Nanobody design against a PepSY domain-containing protein from Methylocystaceae

This site mixes nonpolar side chains with charged ones, mostly arginines, across helices and strands. The chemical problem is to cover the nonpolar surface without burying charges or backbone groups that have no partner. All structures here, and the direction of every binding change, are computed predictions that no measurement has confirmed.

Target: MARRADPSGGVDCLNGREARRAIAEKRAVTLAQALRTARDAWPGEVIDYRLCTYDGRVAYELTLLADDGRVGRVRVSASDGALLGVR

Starting nanobody: QVQLVESGGGVVQPGRSLRLSCAASGSDFEIDISGWYRQAPGKQRELVASIVVIEGYTNYADSVKGRFTISRDNSKNTMYLQMNSLKPEDTAVYYCYAVVDPDGSSSYGTGSAYWGQGTQVTVSS

Predicted structure:
Amino acid sequence: MARRADPSGGVDCLNGREARRAIAEKRAVTLAQALRTARDAWPGEVIDYRLCTYDGRVAYELTLLADDGRVGRVRVSASDGALLGVR
Amino acid sequence: QVQLVESGGGVVQPGRSLRLSCAASGSDFEIDISGWYRQAPGKQRELVASIVVIEGYTNYADSVKGRFTISRDNSKNTMYLQMNSLKPEDTAVYYCYAVVDPDGSSSYGTGSAYWGQGTQVTVSS
Repeated sequence: MARRADPSGGVDCLNGREARRAIAEKRAVTLAQALRTARDAWPGEVIDYRLCTYDGRVAYELTLLADDGRVGRVRVSASDGALLGVR
Repeated sequence: QVQLVESGGGVVQPGRSLRLSCAASGSDFEIDISGWYRQAPGKQRELVASIVVIEGYTNYADSVKGRFTISRDNSKNTMYLQMNSLKPEDTAVYYCYAVVDPDGSSSYGTGSAYWGQGTQVTVSS
């Protein structure tokens, strides 16, 4: 099945294979660093991640599940590992 | 779909060792992140150790650093937790988990993670 662009527009995300390659080739800060940033900002277990471009800049989008069932979404800069947002 | 099965739990004396295993099975999947959490009675669940598979990078809770080692056997889709110098404070149910991509691609959203049912570790005299 062909890969489709995100219908909300303006966001271009790598699939899992592409994301793993980008991390392995050091085109993004390590996933471990991104996870540390995300957990510090929103305590929980990571249940998904993806690597996406937002306005020409690459960031991790991590989804975390808290002990009480709340879900947090954390965006982390791929260039330096800085927290970009929590929602 | 992926199933995770823990094994290796038991009752041991302080200072002894145990090795936990987490075997992953299913059709066509890639594991991106895996690890162990533990929960003692009346306490919150805590991360024990995790591994970012693509990088081979490990992370440990401060309370287990230097005593526990997470590792993988790539040929068996099995993750291990070697627990040395066990203390009564390590008594808990240990759960493995994995963030997986069932067909080699991931989509944004929840539900990519899988958890085992847990294995009991008891450290007592």

Numbering is sequential along each chain and follows no antibody scheme. Replacements are always in the binder, and each mutant is built on and compared with the best design so far.

1. S106R+Y108F changes CDR3, where S106 has no lasting contact and Y108 grazes target R50. The mutant performs on a par with the starting design in silico and is set aside. R106 forms a backbone hydrogen bond with target R50, and F108 lies against target R50, E61, L62 and R73, yet these added contacts bring no net benefit.

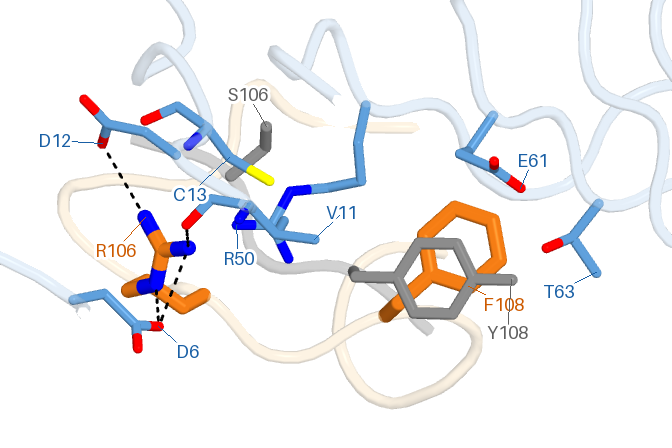
S106R+Y108F near target C13, R50 and E61, with old side chains gray, new ones orange and target residues blue. Only one of the repeated predictions is pictured each time, with dashes for its possible hydrogen bonds; the text counts only contacts that most of the models share.

2. G111K puts a long, positive side chain on a CDR3 glycine that only brushes target I47. It outperforms the starting design in silico and becomes the best design so far. The pose shifts, and K111 forms a salt bridge with target D48 and a hydrogen bond to the target Y49 backbone. Pairing with this strand and its acidic side chain probably explains the gain.

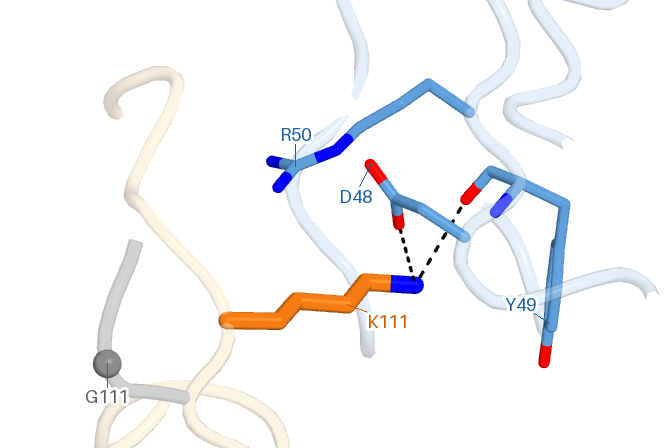
G111K beside target D48, Y49 and R50, with the old binder laid onto the new pose.

3. D32S+Y57F+S106H+Y108R spans all three CDRs. D32 forms a salt bridge with target R20 and rests on Y49, while Y57 covers target A32 and L35 and hydrogen-bonds to R39. S106 skims target R4 and N15, and Y108 meets target C13. The mutant underperforms badly in silico and is dropped. No reliable pose emerges. Losing the D32 charge or the Y57 hydroxyl could be responsible, but the replacements cannot be separated.

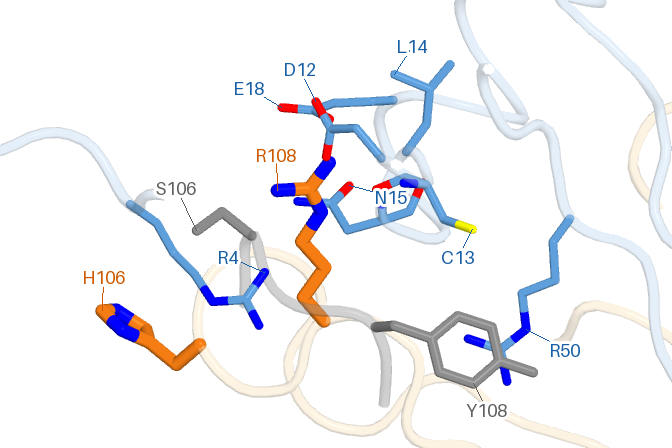
S106H+Y108R near target R4, C13 and N15, with the mutant laid onto the earlier pose.

4. I54F+G109S alters I54 in CDR2, which touches target I23, and G109 in CDR3, which has a backbone hydrogen bond with target R50. Performance in silico is essentially unchanged, and neither replacement is kept. F54 spreads over target R20, I23 and L31, while S109 loses contact and binder T110 picks up a bond to R50. Gains and losses may cancel.

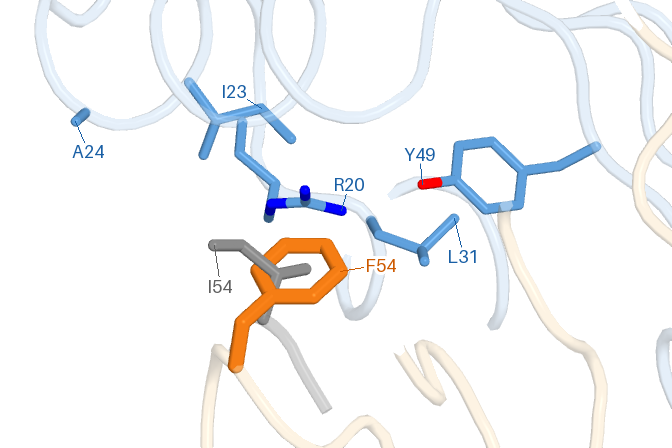
I54F among target R20, I23 and L31.

5. E30V+T110S removes a CDR1 glutamate that forms salt bridges with target R17 and R20, and trims T110, which grazes target R50. In silico the mutant outperforms the best design so far, and both replacements carry forward. V30 still lies against R20, and S110 remains marginal. The contacts do not explain the gain, though those salt bridges appear dispensable, perhaps because water competes for exposed charges.

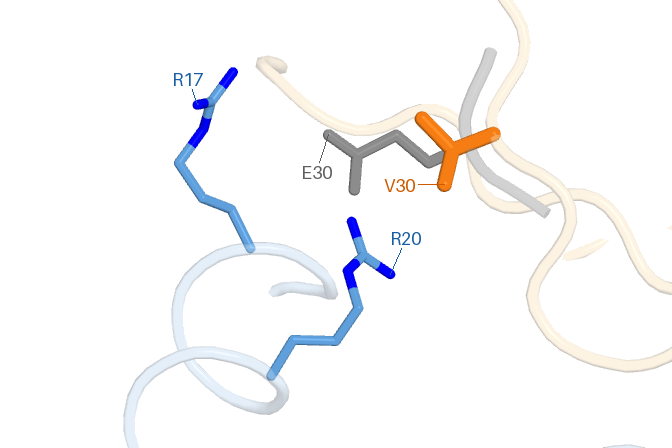
E30V beside target R17 and R20.

6. I54Y places a phenol where the CDR2 isoleucine now rests on target R20. It underperforms by a wide margin in silico and is discarded. Y54 still meets R20, but binder I33, E55 and Y57 lose their packing on target I47, I23 and L35, respectively. Since phenylalanine is tolerated in mutant 4, the likely problem is the hydroxyl, which may fit poorly in this largely nonpolar patch.

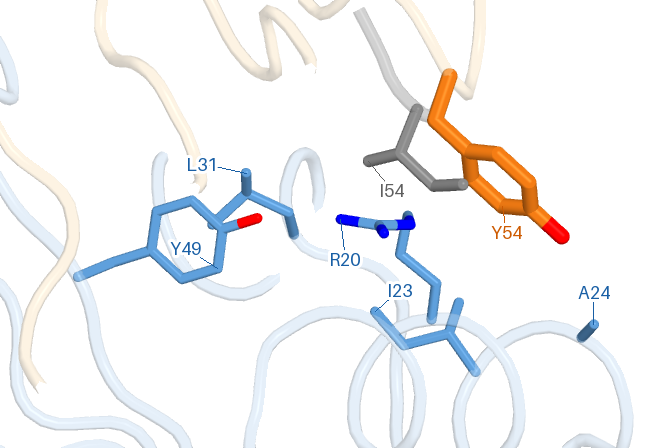
I54Y among target R20, I23, L31 and Y49.

7. S106T adds a methyl group to a CDR3 serine with no persistent target contact. The mutant holds level in silico and is not adopted. T106 only brushes target N15, so this position probably lies too far out for a small change to matter.

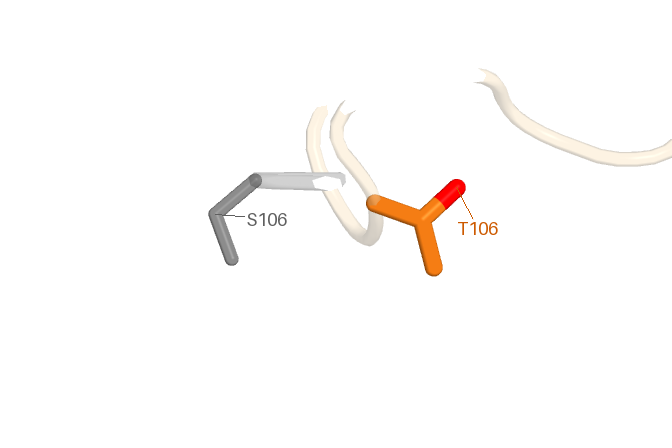
S106T with the old binder laid onto the new pose and no target residue close enough to draw.

8. K111G removes the lysine that pairs with target D48 and bonds to the Y49 backbone. The reversion underperforms in silico, so lysine stays. The pose shifts, and G111 barely reaches either residue. Together with mutant 2, this isolates K111 as a contributor to predicted binding.

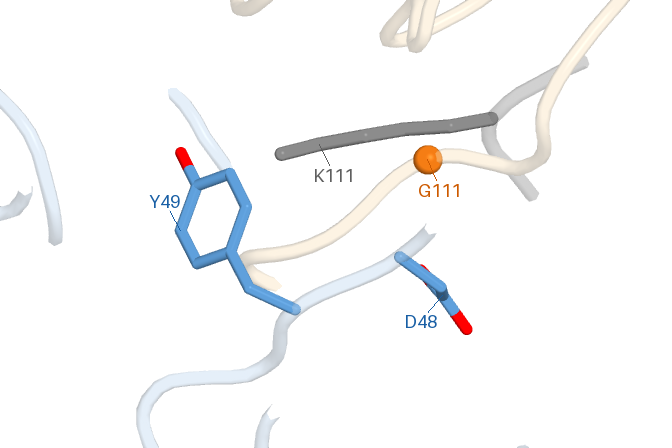
K111G beside target D48 and Y49.

9. I33P replaces the CDR1 isoleucine that sits on target V46, I47 and Y49. In silico it underperforms severely and is rejected. The model finds no dependable pose. Proline offers less nonpolar reach, lacks a backbone NH and constrains the chain, any of which could unsettle this part of the interface.

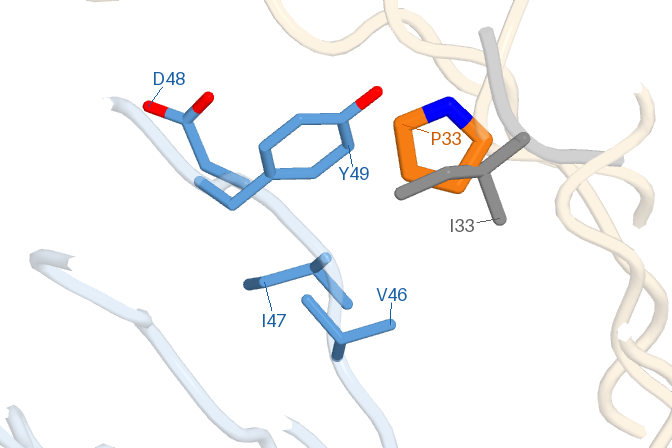
I33P beside the target strand from V46 to Y49.

10. Y108K exchanges a CDR3 ring lying on target R4 and C13 for a flexible cation. The result is a tie in silico, and tyrosine is retained. K108 makes no lasting contact, which suggests that the ring's packing contributes little.

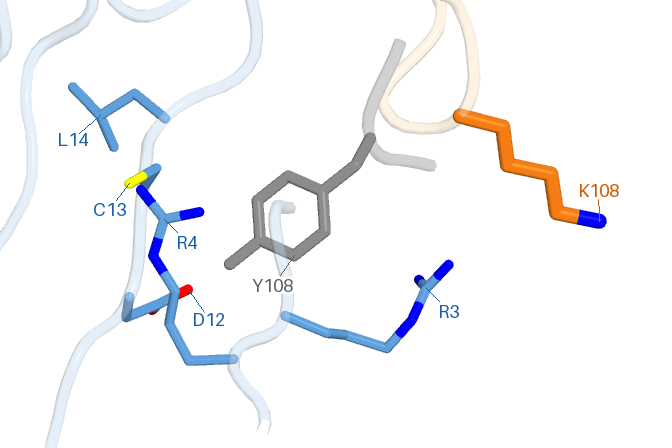
Y108K near target R4, D12 and C13.

11. I54F+V99L+D101S+A113P combines a CDR2 replacement with three in CDR3. I54 rests on target R20, V99 grazes target I47, D101 forms a salt bridge with R20, and A113 has no steady partner. This mutant outperforms the best design so far in silico and takes its place. In a shifted pose, F54 covers target R20, I23 and L31, L99 lies along I47, D48 and Y49, and P113 meets I47, while S101 is out of contact. Broader nonpolar packing plausibly outweighs the lost salt bridge, but no single replacement can take the credit.

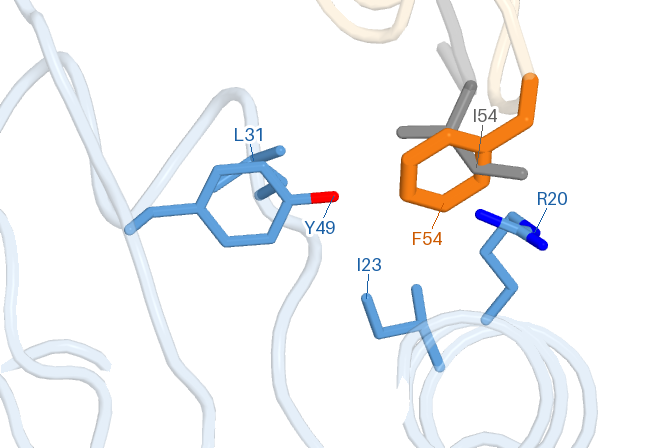
I54F beside target R20, I23, L31 and Y49.

12. F54G+E55Y changes adjacent CDR2 residues. F54 covers target R20, I23 and L31, while E55 touches target I23, T30 and L31 and hydrogen-bonds to the L31 and A32 backbone. The pair underperforms heavily in silico and is abandoned. G54 loses contact, Y55 only skims the surface, and the shifted pose breaks the salt bridge from binder D32 to R20. A carboxylate suits the free NH groups at the start of a helix, so its loss may compound that of the ring.

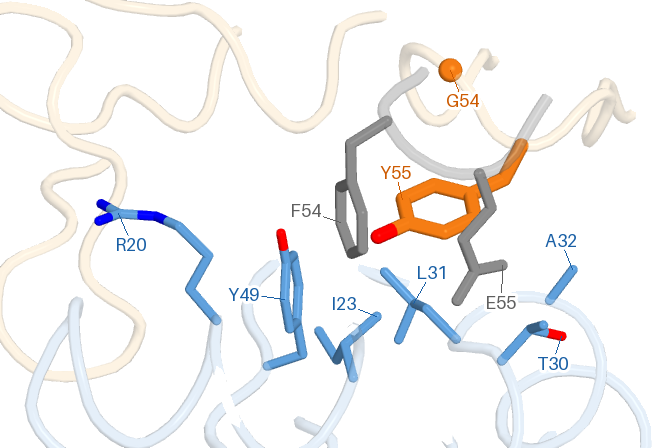
F54G+E55Y near target I23, T30, L31 and A32.

13. D32N+S50P neutralizes the aspartate that pairs with target R20 and hydrogen-bonds to Y49, and replaces the CDR2 serine bonded to target R39. In silico the mutant greatly underperforms, and it is not kept. The pose moves, N32 barely reaches Y49, and P50 has no stable contact. Asparagine preserves size but cannot form the salt bridge, although proline could equally be distorting the binder's strand.

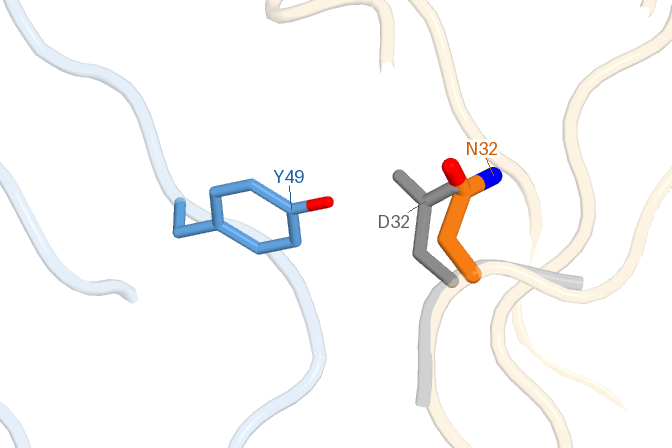
D32N beside target Y49, with the old binder laid onto the new pose.

14. L99T+Y108S shrinks two CDR3 residues: L99 lies along target I47, D48 and Y49, and Y108 brushes target C13. The mutant underperforms in silico, leaving the best design so far unchanged. In a shifted pose, T99 bonds to the I47 backbone but no longer covers Y49, and S108 is out of contact. Because mutant 10 tolerates losing Y108, the smaller, more polar residue at 99 is the likelier cause.

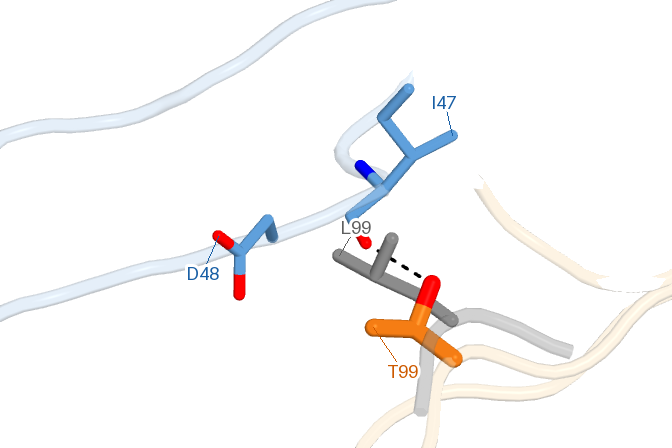
L99T beside target I47 and D48, with the old binder laid onto the new pose.

15. V52I+G104D enlarges the CDR2 valine on target L31 and A32 and adds an acid at a CDR3 glycine with no regular contact. It outperforms the best design so far in silico, and both replacements carry forward. I52 keeps the same partners, and D104 just reaches target N15 and R17. Binder Y57 and S101 gain hydrogen bonds to target R36 and R20, respectively, while contacts with R39 lapse. Fuller packing or attraction to the basic surface may be responsible.

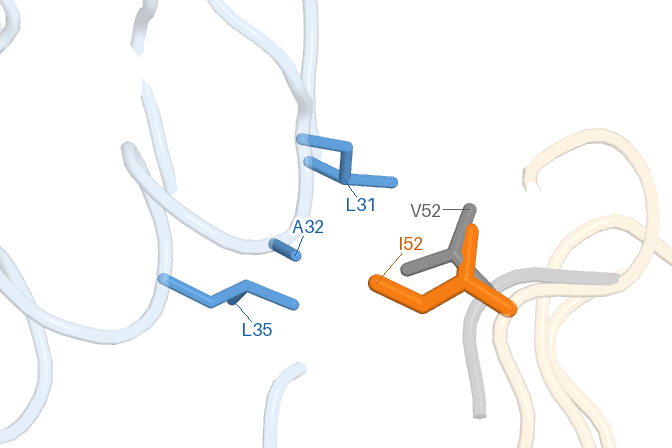
V52I against target L31, A32 and L35.

16. Y57R+Y97N+Y108F+S110T alters a set of hydroxyl-bearing residues. Y57 rests on target A32 and bonds to R36, Y97 bonds to the target V46 backbone, Y108 touches target P7, and S110 bonds to target R50. The combination underperforms sharply in silico and is dropped. R57 lies on target T30 and A32, N97 bonds to target E45 instead, and F108 and T110 lose contact. The lost hydrogen bonds and a cation placed near R36 are plausible causes, though neither is isolated.

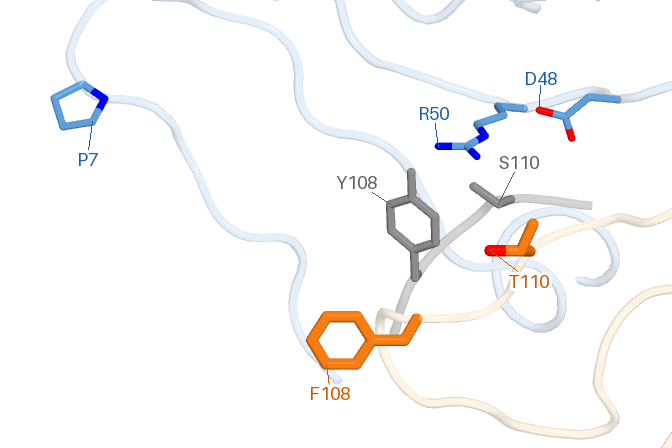
Y108F+S110T near target P7, D48 and R50.

17. V30E+Y97H restores glutamate where valine rests on target R20 and replaces the tyrosine bonded to the target V46 backbone. Here the mutant underperforms markedly in silico and is set aside. E30 touches R20 without a salt bridge, H97 loses contact, and binder R45 no longer pairs with target E45. Histidine, like asparagine in mutant 16, may be too short to reach V46, but E30 could share the blame.

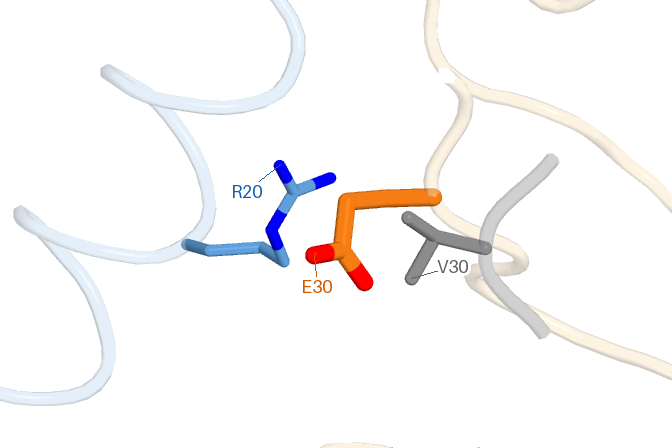
V30E beside target R20.

18. F54L+K111R changes the ring on target R20, I23 and L31 and the lysine that lies along target D48 and Y49, with backbone hydrogen bonds to both. In silico the mutant underperforms substantially, and both original residues stay. L54 misses L31, while R111 keeps Y49 but loses D48. Preserving hydrophobicity and charge is apparently not enough, and shape probably matters at one or both positions.

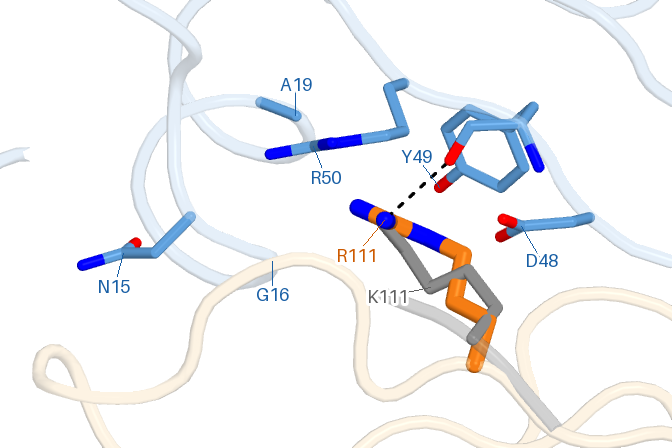
K111R near target D48, Y49 and R50.

19. D32L+I52P+D104S+S106L replaces D32, which engages target R20 and Y49, and I52, which covers target L31 and A32. D104 only grazes target N15 and R17, and S106 has no steady partner. The mutant underperforms drastically in silico and is discarded. No credible pose is found. Removing the aspartate and putting proline into CDR2 are the likeliest causes, as both disturb established contacts.

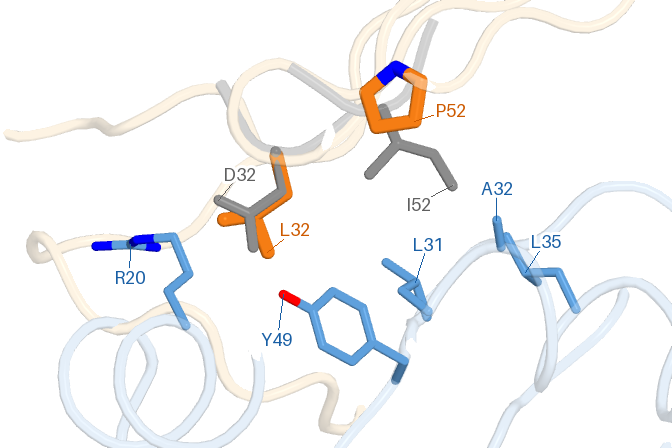
D32L+I52P near target R20, L31, A32 and Y49, with the mutant laid onto the earlier pose.

The best design overall is mutant 15, carrying E30V+V52I+I54F+V99L+D101S+G104D+T110S+G111K+A113P. It far outperforms the starting nanobody in silico, and its interface is predicted with confidence.

Final nanobody: QVQLVESGGGVVQPGRSLRLSCAASGSDFVIDISGWYRQAPGKQRELVASIIVFEGYTNYADSVKGRFTISRDNSKNTMYLQMNSLKPEDTAVYYCYALVSPDDSSSYGSKSPYWGQGTQVTVSS

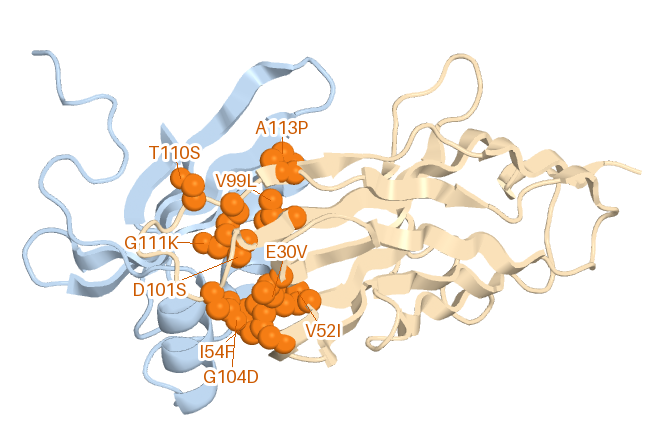
The final complex, with the target pale blue, the binder pale orange and side chains that differ from the start as orange spheres.

The predictions favor a binder that grips both the target strand from E45 to R50 and the helical patch around I23, L31 and A32. Along the strand, binder position 111 wants lysine beside target D48 and Y49, the best-isolated gain. Leucine at 99 and proline at 113 cover target I47, tyrosine at 97 reaches the V46 backbone, and framework R45 pairs with target E45. On the helices, the favored binder has isoleucine at 33 and 52, phenylalanine at 54, glutamate at 55 for the backbone of target L31 and A32, and tyrosine at 57 for target R36.

Target R20 appears to want aspartate at binder position 32, since every mutant lacking it does much worse, although each carries other replacements too. Acids at 30 and 101 seem unnecessary, and positions 106 and 108 offer little. The predictions argue most directly against proline at 33, tyrosine at 54 and glycine at 111. With less certainty, they also disfavor proline at 50 or 52 and shorter side chains at 54, 97 or 99.